# Design review of an antibody Fv against a transporter

Target, a transporter or one domain of it: MESQPNNPLHGKTLEAILNELVDYYGWEQMGYYVNINSFQHEPSVKSSLNFLRKTPWARKKVEDLYLKMQERK

Starting Fv: VH: EVKLVESEGGLVQPGSSMKFSCTASGFTFNLYNMAWVRQVPGKGLEWVANIGIFGKYTDYLDSLKSRFIISRDNAKNILYLQMSSLKSEDTATYYCARSDGPRGFKYWGQGTTLTVSS VL: DIVMTQSQKFMSTSVGDRVSVTCKASQNIGNLLAWYQQKPGQSPKALIYSASTRFSGVPDRFTGSGSGTDFTLTINNVQSEDLAYFCQQTLDNRATFGGGTKLEIK

Predicted complex (target, then binder):
Amino acid sequence: MESQPNNPLHGKTLEAILNELVDYYGWEQMGYYVNINSFQHEPSVKSSLNFLRKTPWARKKVEDLYLKMQERK
Amino acid sequence: EVKLVESEGGLVQPGSSMKFSCTASGFTFNLYNMAWVRQVPGKGLEWVANIGIFGKYTDYLDSLKSRFIISRDNAKNILYLQMSSLKSEDTATYYCARSDGPRGFKYWGQGTTLTVSS
Amino acid sequence: DIVMTQSQKFMSTSVGDRVSVTCKASQNIGNLLAWYQQKPGQSPKALIYSASTRFSGVPDRFTGSGSGTDFTLTINNVQSEDLAYFCQQTLDNRATFGGGTKLEIK
Repeated sequence: MESQPNNPLHGKTLEAILNELVDYYGWEQMGYYVNINSFQHEPSVKSSLNFLRKTPWARKKVEDLYLKMQERK
Repeated sequence: EVKLVESEGGLVQPGSSMKFSCTASGFTFNLYNMAWVRQVPGKGLEWVANIGIFGKYTDYLDSLKSRFIISRDNAKNILYLQMSSLKSEDTATYYCARSDGPRGFKYWGQGTTLTVSS
Repeated sequence: DIVMTQSQKFMSTSVGDRVSVTCKASQNIGNLLAWYQQKPGQSPKALIYSASTRFSGVPDRFTGSGSGTDFTLTINNVQSEDLAYFCQQTLDNRATFGGGTKLEIK
């Protein structure tokens, strides 16, 4: 895998992106849109960050969902 | 057992303020978005406000935005609704509800009645 | 906002009847629709989510159907305590409810 995927919002950390998403959607809706185990089984920001930092395909899905959320604002 | 218990309602005059609380138990409160939904006597259900799990995201029925504030205390498992500049049309039963996302509102409180009358 | 319409506000029926309550969304919401029951003096009770899936403990006399914009709650063996039914779209965080359908039991 290459370097970290591009941050679609310049200056935003993955943690900031995840915090905004979870607060907007809640864990139930997050699990509905992005089907990964860390969102569905005892979810937390910490455990989800650990998974996303190691899993580029999942990180990409989360970043894409963030862009969709920003378009709705 | 999941429970949502709203604080006692009341009779207030127009222009007054009031704050409702809703105490949650039987589930992990900080994993769920929460909402207030109201019902005018004899009428249908009207969504009032939503709040995100961290308390930063809030959204309101447009006509209430300037007068109502939703908040939560995740350490105490309490949802709040602060209402100001109350009008007669705010007379309703107010329900605390847990948002289950695409499943809607699975759990509702017993409701608490606000009457705004001179 | 997504407008939810329940065109019949009242429906006359009798204990034991089969009744269909309809709900129409102003746009395609897929299957993201919930049904609630409300009895006099009580808070709403969740019956159906995802248009057709019953919540745990809901009797099988309640069935939901439809997708897109047109949805139906079918109530078999109507009981004397059955009173009002509301639909809600669950696609958008800004929840909207139908105006409700009240059963008048004869």

The site was a mostly helical patch around target Asp23. Heavy residues 53 to 57, in CDR-H2, hydrogen-bonded to that aspartate through their backbone and packed against target Asn19 and Val22 through Tyr24. Heavy Asn33 and light Asn93 bonded to the backbone of target Tyr24, while heavy Leu31, Tyr32 and Pro102 covered target Trp27, Glu28, Gln29 and Tyr32.

All structures and binding outcomes here were computed, and none was measured. Numbering runs sequentially along each chain and follows no antibody scheme.

1. The first mutant was heavy G52L + heavy G55L + light L91R. Heavy Gly52 had grazed target Asp23, heavy Gly55 had bonded to it, and light Leu91 had brushed target Gln29 and Tyr33. The combination pushed predicted binding far downward, so the starting design remained the baseline. No reliable pose emerged. The leucines may have distorted CDR-H2, since glycine permits turns that other residues resist, but no mutation could be blamed individually.

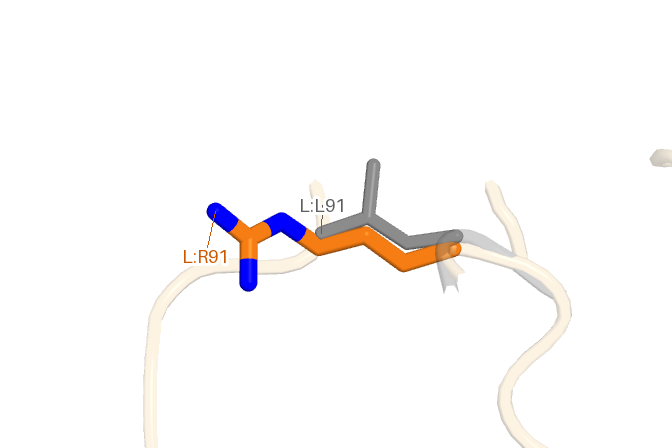
Light L91R is laid onto the earlier pose, with the old side chain gray and the new one orange; target residues, blue in close-ups, are too distant to appear. The close-ups each come from a single predicted structure, whose polar contacts are dashed; the text follows the consensus of the predictions, so the two can differ.

2. Light L32I altered a CDR-L1 leucine in marginal contact with target Tyr32. The change seemed to do nothing for predicted binding and was dropped. Isoleucine did pack against the tyrosine, but exchanging such similar hydrophobic groups probably offered little net gain.

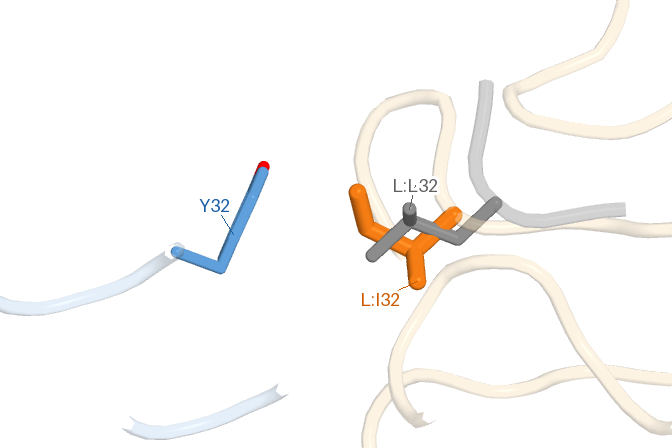
Light L32I is shown with target Tyr32.

3. Heavy P102Y replaced the CDR-H3 proline resting on target Gln29 and Tyr32. This mutation, which improved predicted binding greatly, entered the baseline. The tyrosine still packed against target Tyr32, and its backbone now hydrogen-bonded to target Gln29. Proline lacks an amide hydrogen, so freeing the backbone may have mattered alongside the aromatic ring.

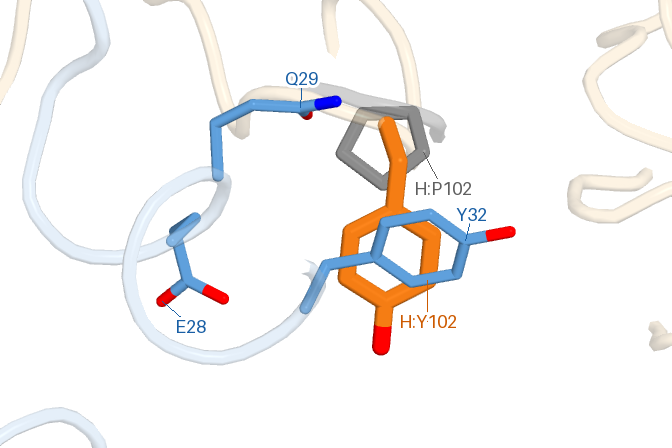
Heavy P102Y is shown with target Glu28, Gln29 and Tyr32.

4. Heavy I53E + F54Q changed two CDR-H2 residues bonded to target Asp23. The isoleucine had lain against target Val22 and Trp27, the phenylalanine against target Asn19 and Asp23. In the prediction, this form performed far worse than the baseline. It could not be placed with confidence. Polar groups probably suited the hydrophobic patch poorly, particularly a glutamate near target Asp23.

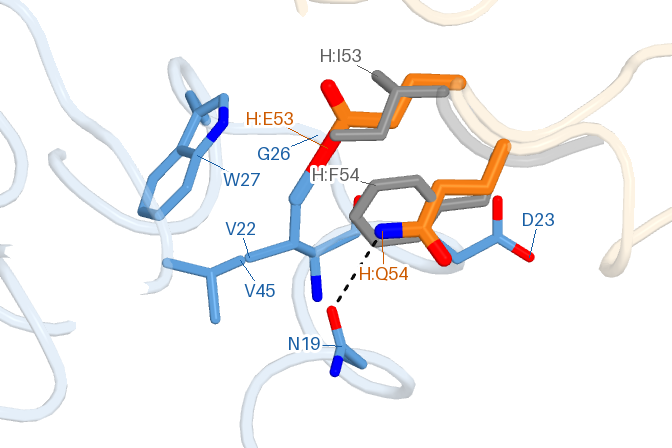
Heavy I53E + F54Q is shown with target Asn19, Val22, Asp23 and Trp27.

5. Heavy D100S + light L91Y changed two peripheral residues, the aspartate skimming target Glu28 and the leucine skimming target Gln29, Tyr33 and Arg72. The pair pushed predicted binding upward and was carried forward. The serine stayed peripheral, while the backbone of light Tyr91 bonded to target Arg72. Elsewhere, heavy Asn33 gained a bond to the backbone of target Asp23, and heavy Tyr102 settled against target Gln29. The gain could have come from these contacts or from less repulsion near the glutamate.

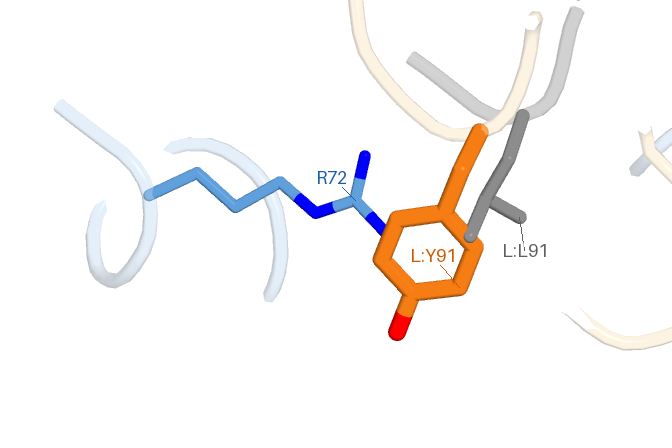
Light L91Y is shown with target Arg72.

6. Heavy F54M + Y57K replaced two CDR-H2 rings, the first covering target Asn19, Val22 and Asp23, the second target Asp23 and Tyr24. The change seemed to hurt predicted binding badly and was discarded. The lysine formed a salt bridge with target Glu20, but the methionine missed target Val22, and the three contacts gained in mutant 5 disappeared. A new charge pair apparently could not make up for the aromatic packing.

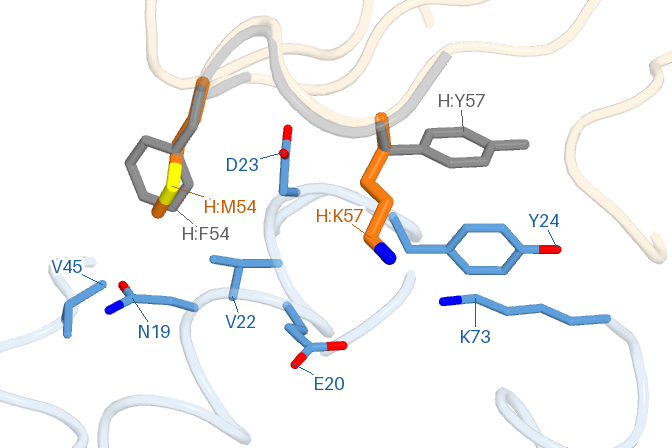
Heavy F54M + Y57K is shown with target Asn19, Glu20, Val22, Asp23 and Tyr24.

7. Heavy S100D + Y102P + R103F restored two original CDR-H3 residues and replaced an arginine salt-bridged to target Glu28. The serine had grazed that glutamate, and the tyrosine had engaged target Gln29 and Tyr32. This set, which worsened predicted binding sharply, was not kept. The phenylalanine lay against target Glu28 and Tyr32, but the salt bridge and the bond to target Gln29 were gone, as was the bond from heavy Asn33 to target Asp23. The aspartate also put negative charge beside target Glu28, plausibly adding repulsion.

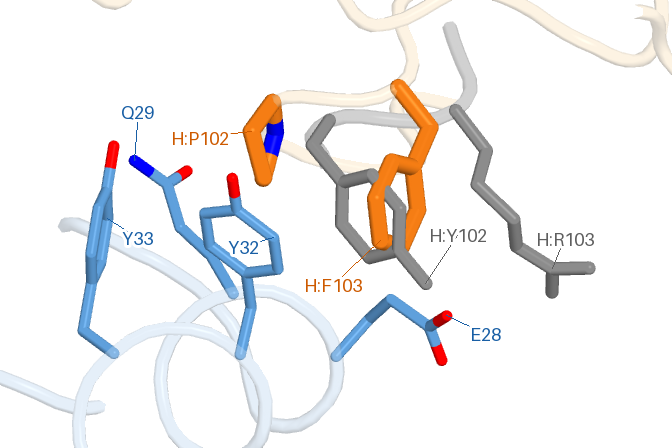
Heavy Y102P + R103F is shown with target Glu28, Gln29, Tyr32 and Tyr33.

8. Heavy I53F + Y57F enlarged the side chain on target Val22 and Trp27 and removed the hydroxyl from the ring on target Asp23 and Tyr24. This form was predicted to perform far worse than the baseline. Heavy Phe57 kept the tyrosine's contacts, whereas heavy Phe53 traded packing on target Trp27 for Asp23. That suggested a poor fit at heavy position 53, although the missing hydroxyl could also have mattered.

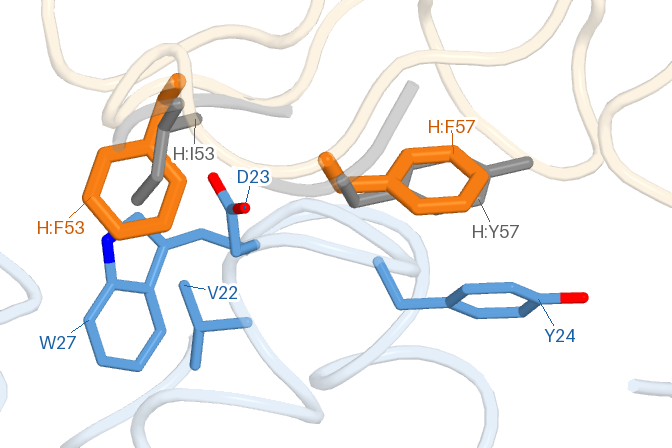
Heavy I53F + Y57F is shown with target Val22, Asp23, Tyr24 and Trp27.

9. Heavy G101A added a methyl group to a CDR-H3 glycine that scarcely reached target Gln29. It pushed predicted binding steeply downward, and glycine stayed. The alanine packed against that glutamine, while heavy Asn33 lost its bond to the backbone of target Asp23. The contacts hardly explained so large a loss; the loop may have needed glycine's small size or backbone freedom.

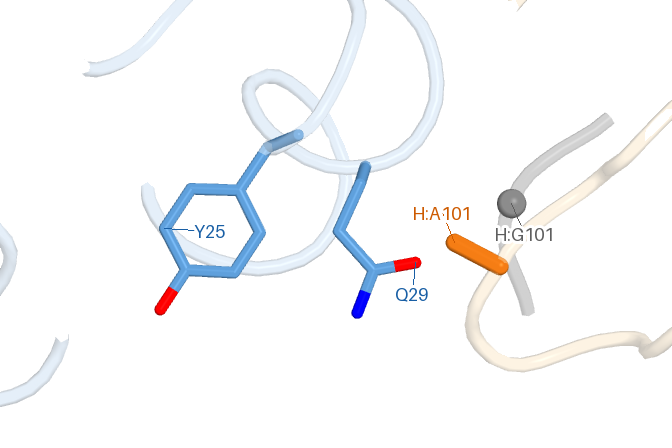
Heavy G101A is shown with target Tyr25 and Gln29.

10. Heavy R103N changed only the arginine paired with target Glu28. The change seemed to hurt greatly in the prediction and was left out. The shorter, neutral asparagine made only faint contact with the glutamate. With no other contacts lost, this was good evidence that the salt bridge mattered.

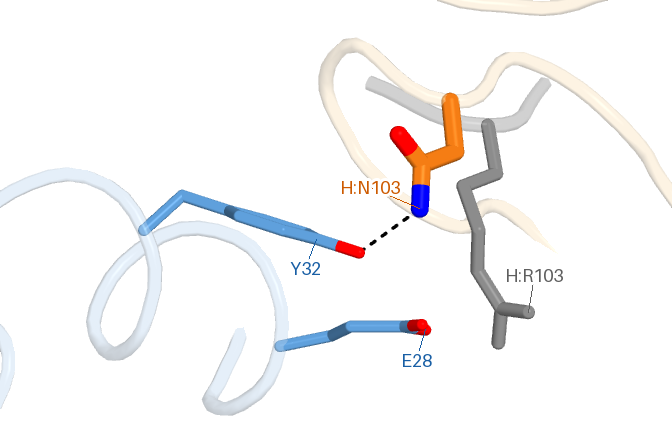
Heavy R103N is shown with target Glu28 and Tyr32.

11. Light D92P replaced a CDR-L3 aspartate at the edge of contact with target Arg72. This mutation, which left predicted binding about level, did not displace the baseline. Proline packed against target Tyr25 and Gln29, but light Tyr91 lost its bond to target Arg72. The gain and loss may have cancelled.

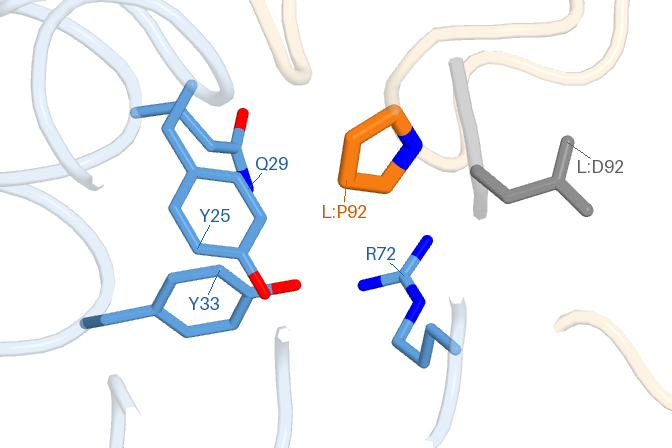
Light D92P is shown with target Tyr25, Gln29, Tyr33 and Arg72.

12. Heavy N33K + light D92P + light N93P combined that proline with mutations of two asparagines. Both had bonded to the backbone of target Tyr24, and the heavy one also to that of target Asp23. This form performed better than the baseline in the prediction and replaced it. The lysine kept the bond to target Tyr24 and lay along target Tyr24, Tyr25 and Gly26. Light Pro92 and Pro93 met target Tyr25 and Tyr24 respectively, while light Tyr91 again lost its bond. Broader packing and a stiffer CDR-L3 may have outweighed the lost hydrogen bonds, though neither asparagine mutation was tested alone.

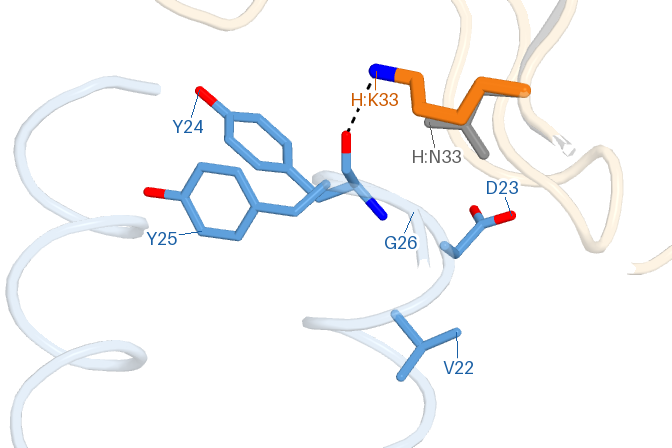
Heavy N33K is shown with target Val22 through Gly26.

13. Next came heavy F54Y + heavy Y102I + light N31L. The phenylalanine had covered target Asn19, Val22 and Asp23, the tyrosine had engaged target Gln29 and Tyr32, and the asparagine had brushed target Tyr32. The change seemed to hurt predicted binding severely and was set aside. New hydrogen bonds joined heavy Tyr54, Ile53 and Ser100 to target Asn19, Asp23 and Glu28 respectively. However, heavy Ile102 lacked the bond to target Gln29, and light Leu31 found no steady partner. Heavy Ile53 also left target Trp27, heavy Lys56 lost its bond to target Asp23, and the heavy Arg103 salt bridge broke. These losses probably dominated.

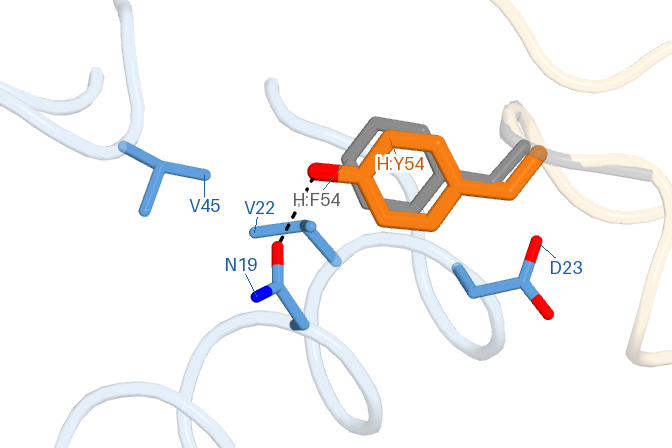
Heavy F54Y is shown with target Asn19, Val22, Asp23 and Val45.

14. Heavy I53Y + light L32Y + light P93W introduced three aromatic side chains. The isoleucine had rested on target Val22 and Trp27, the leucine had grazed target Tyr32, and the proline had sat against target Tyr24. Together they pushed predicted binding far downward, leaving the baseline unchanged. Crowding was a plausible cause, but there was no dependable pose to confirm it.

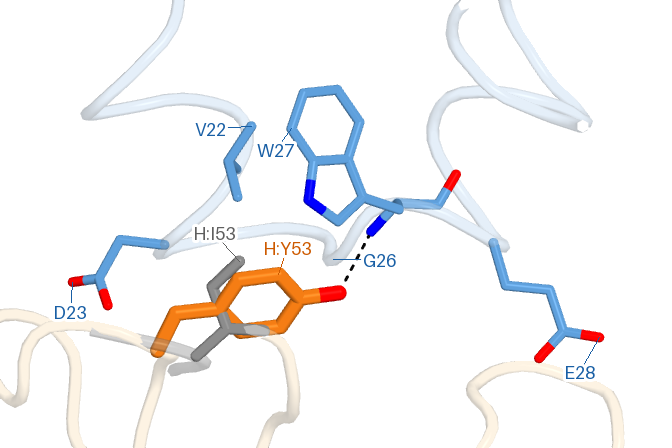
Heavy I53Y is shown with target Val22, Asp23, Gly26, Trp27 and Glu28.

15. Heavy I53F + light L32M + light P92E changed the same isoleucine and leucine, along with the proline against target Tyr25. The change seemed to do great harm to predicted binding and was rejected. The pose was again uncertain. As in mutant 8, a ring at heavy position 53 may have fitted badly, although the light mutations could have contributed.

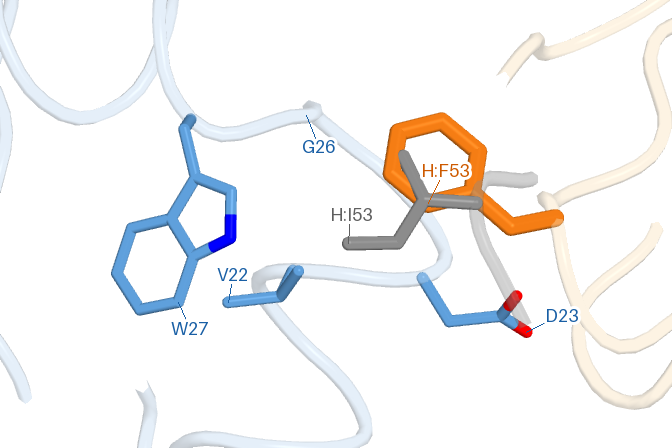
Heavy I53F is shown with target Val22, Asp23, Gly26 and Trp27.

The best design overall was mutant 12: VH: EVKLVESEGGLVQPGSSMKFSCTASGFTFNLYKMAWVRQVPGKGLEWVANIGIFGKYTDYLDSLKSRFIISRDNAKNILYLQMSSLKSEDTATYYCARSSGYRGFKYWGQGTTLTVSS VL: DIVMTQSQKFMSTSVGDRVSVTCKASQNIGNLLAWYQQKPGQSPKALIYSASTRFSGVPDRFTGSGSGTDFTLTINNVQSEDLAYFCQQTYPPRATFGGGTKLEIK

It carried heavy N33K + D100S + P102Y and light L91Y + D92P + N93P. Its predicted binding was far better than that of the starting Fv, and its interface was modelled with confidence.

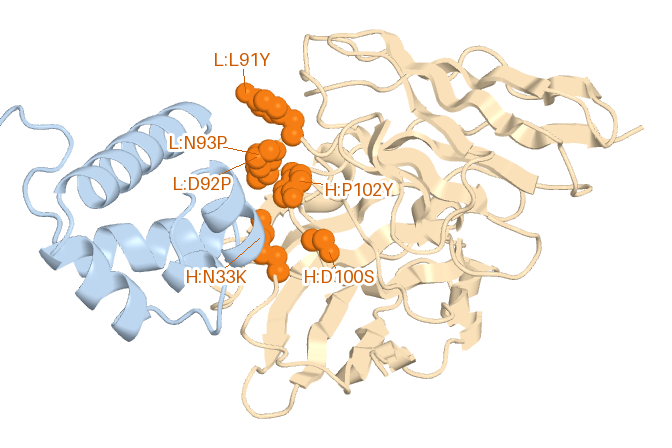
The final complex is shown with the target pale blue, the Fv pale orange and the side chains that differ from the start as orange spheres.

The predictions favored a CDR-H2 whose backbone gripped target Asp23, with a branched hydrophobic heavy Ile53 on target Val22 and Trp27 and aromatic rings at heavy 54 and 57. In CDR-H3 they favored glycine at 101, tyrosine at 102 against target Gln29 and Tyr32, and positively charged arginine at 103 facing target Glu28. Other preferences emerged only in combination: neutral serine at heavy 100, a long lysine at heavy 33 along target Tyr24 to Gly26, tyrosine at light 91 against target Arg72, and prolines at light 92 and 93 against target Tyr25 and Tyr24. The predictions disfavored enlarging heavy Gly101 and removing the charge of heavy Arg103. They also disfavored every combination that put an acid or a ring at heavy 53 or replaced heavy Phe54, even when a new polar contact formed.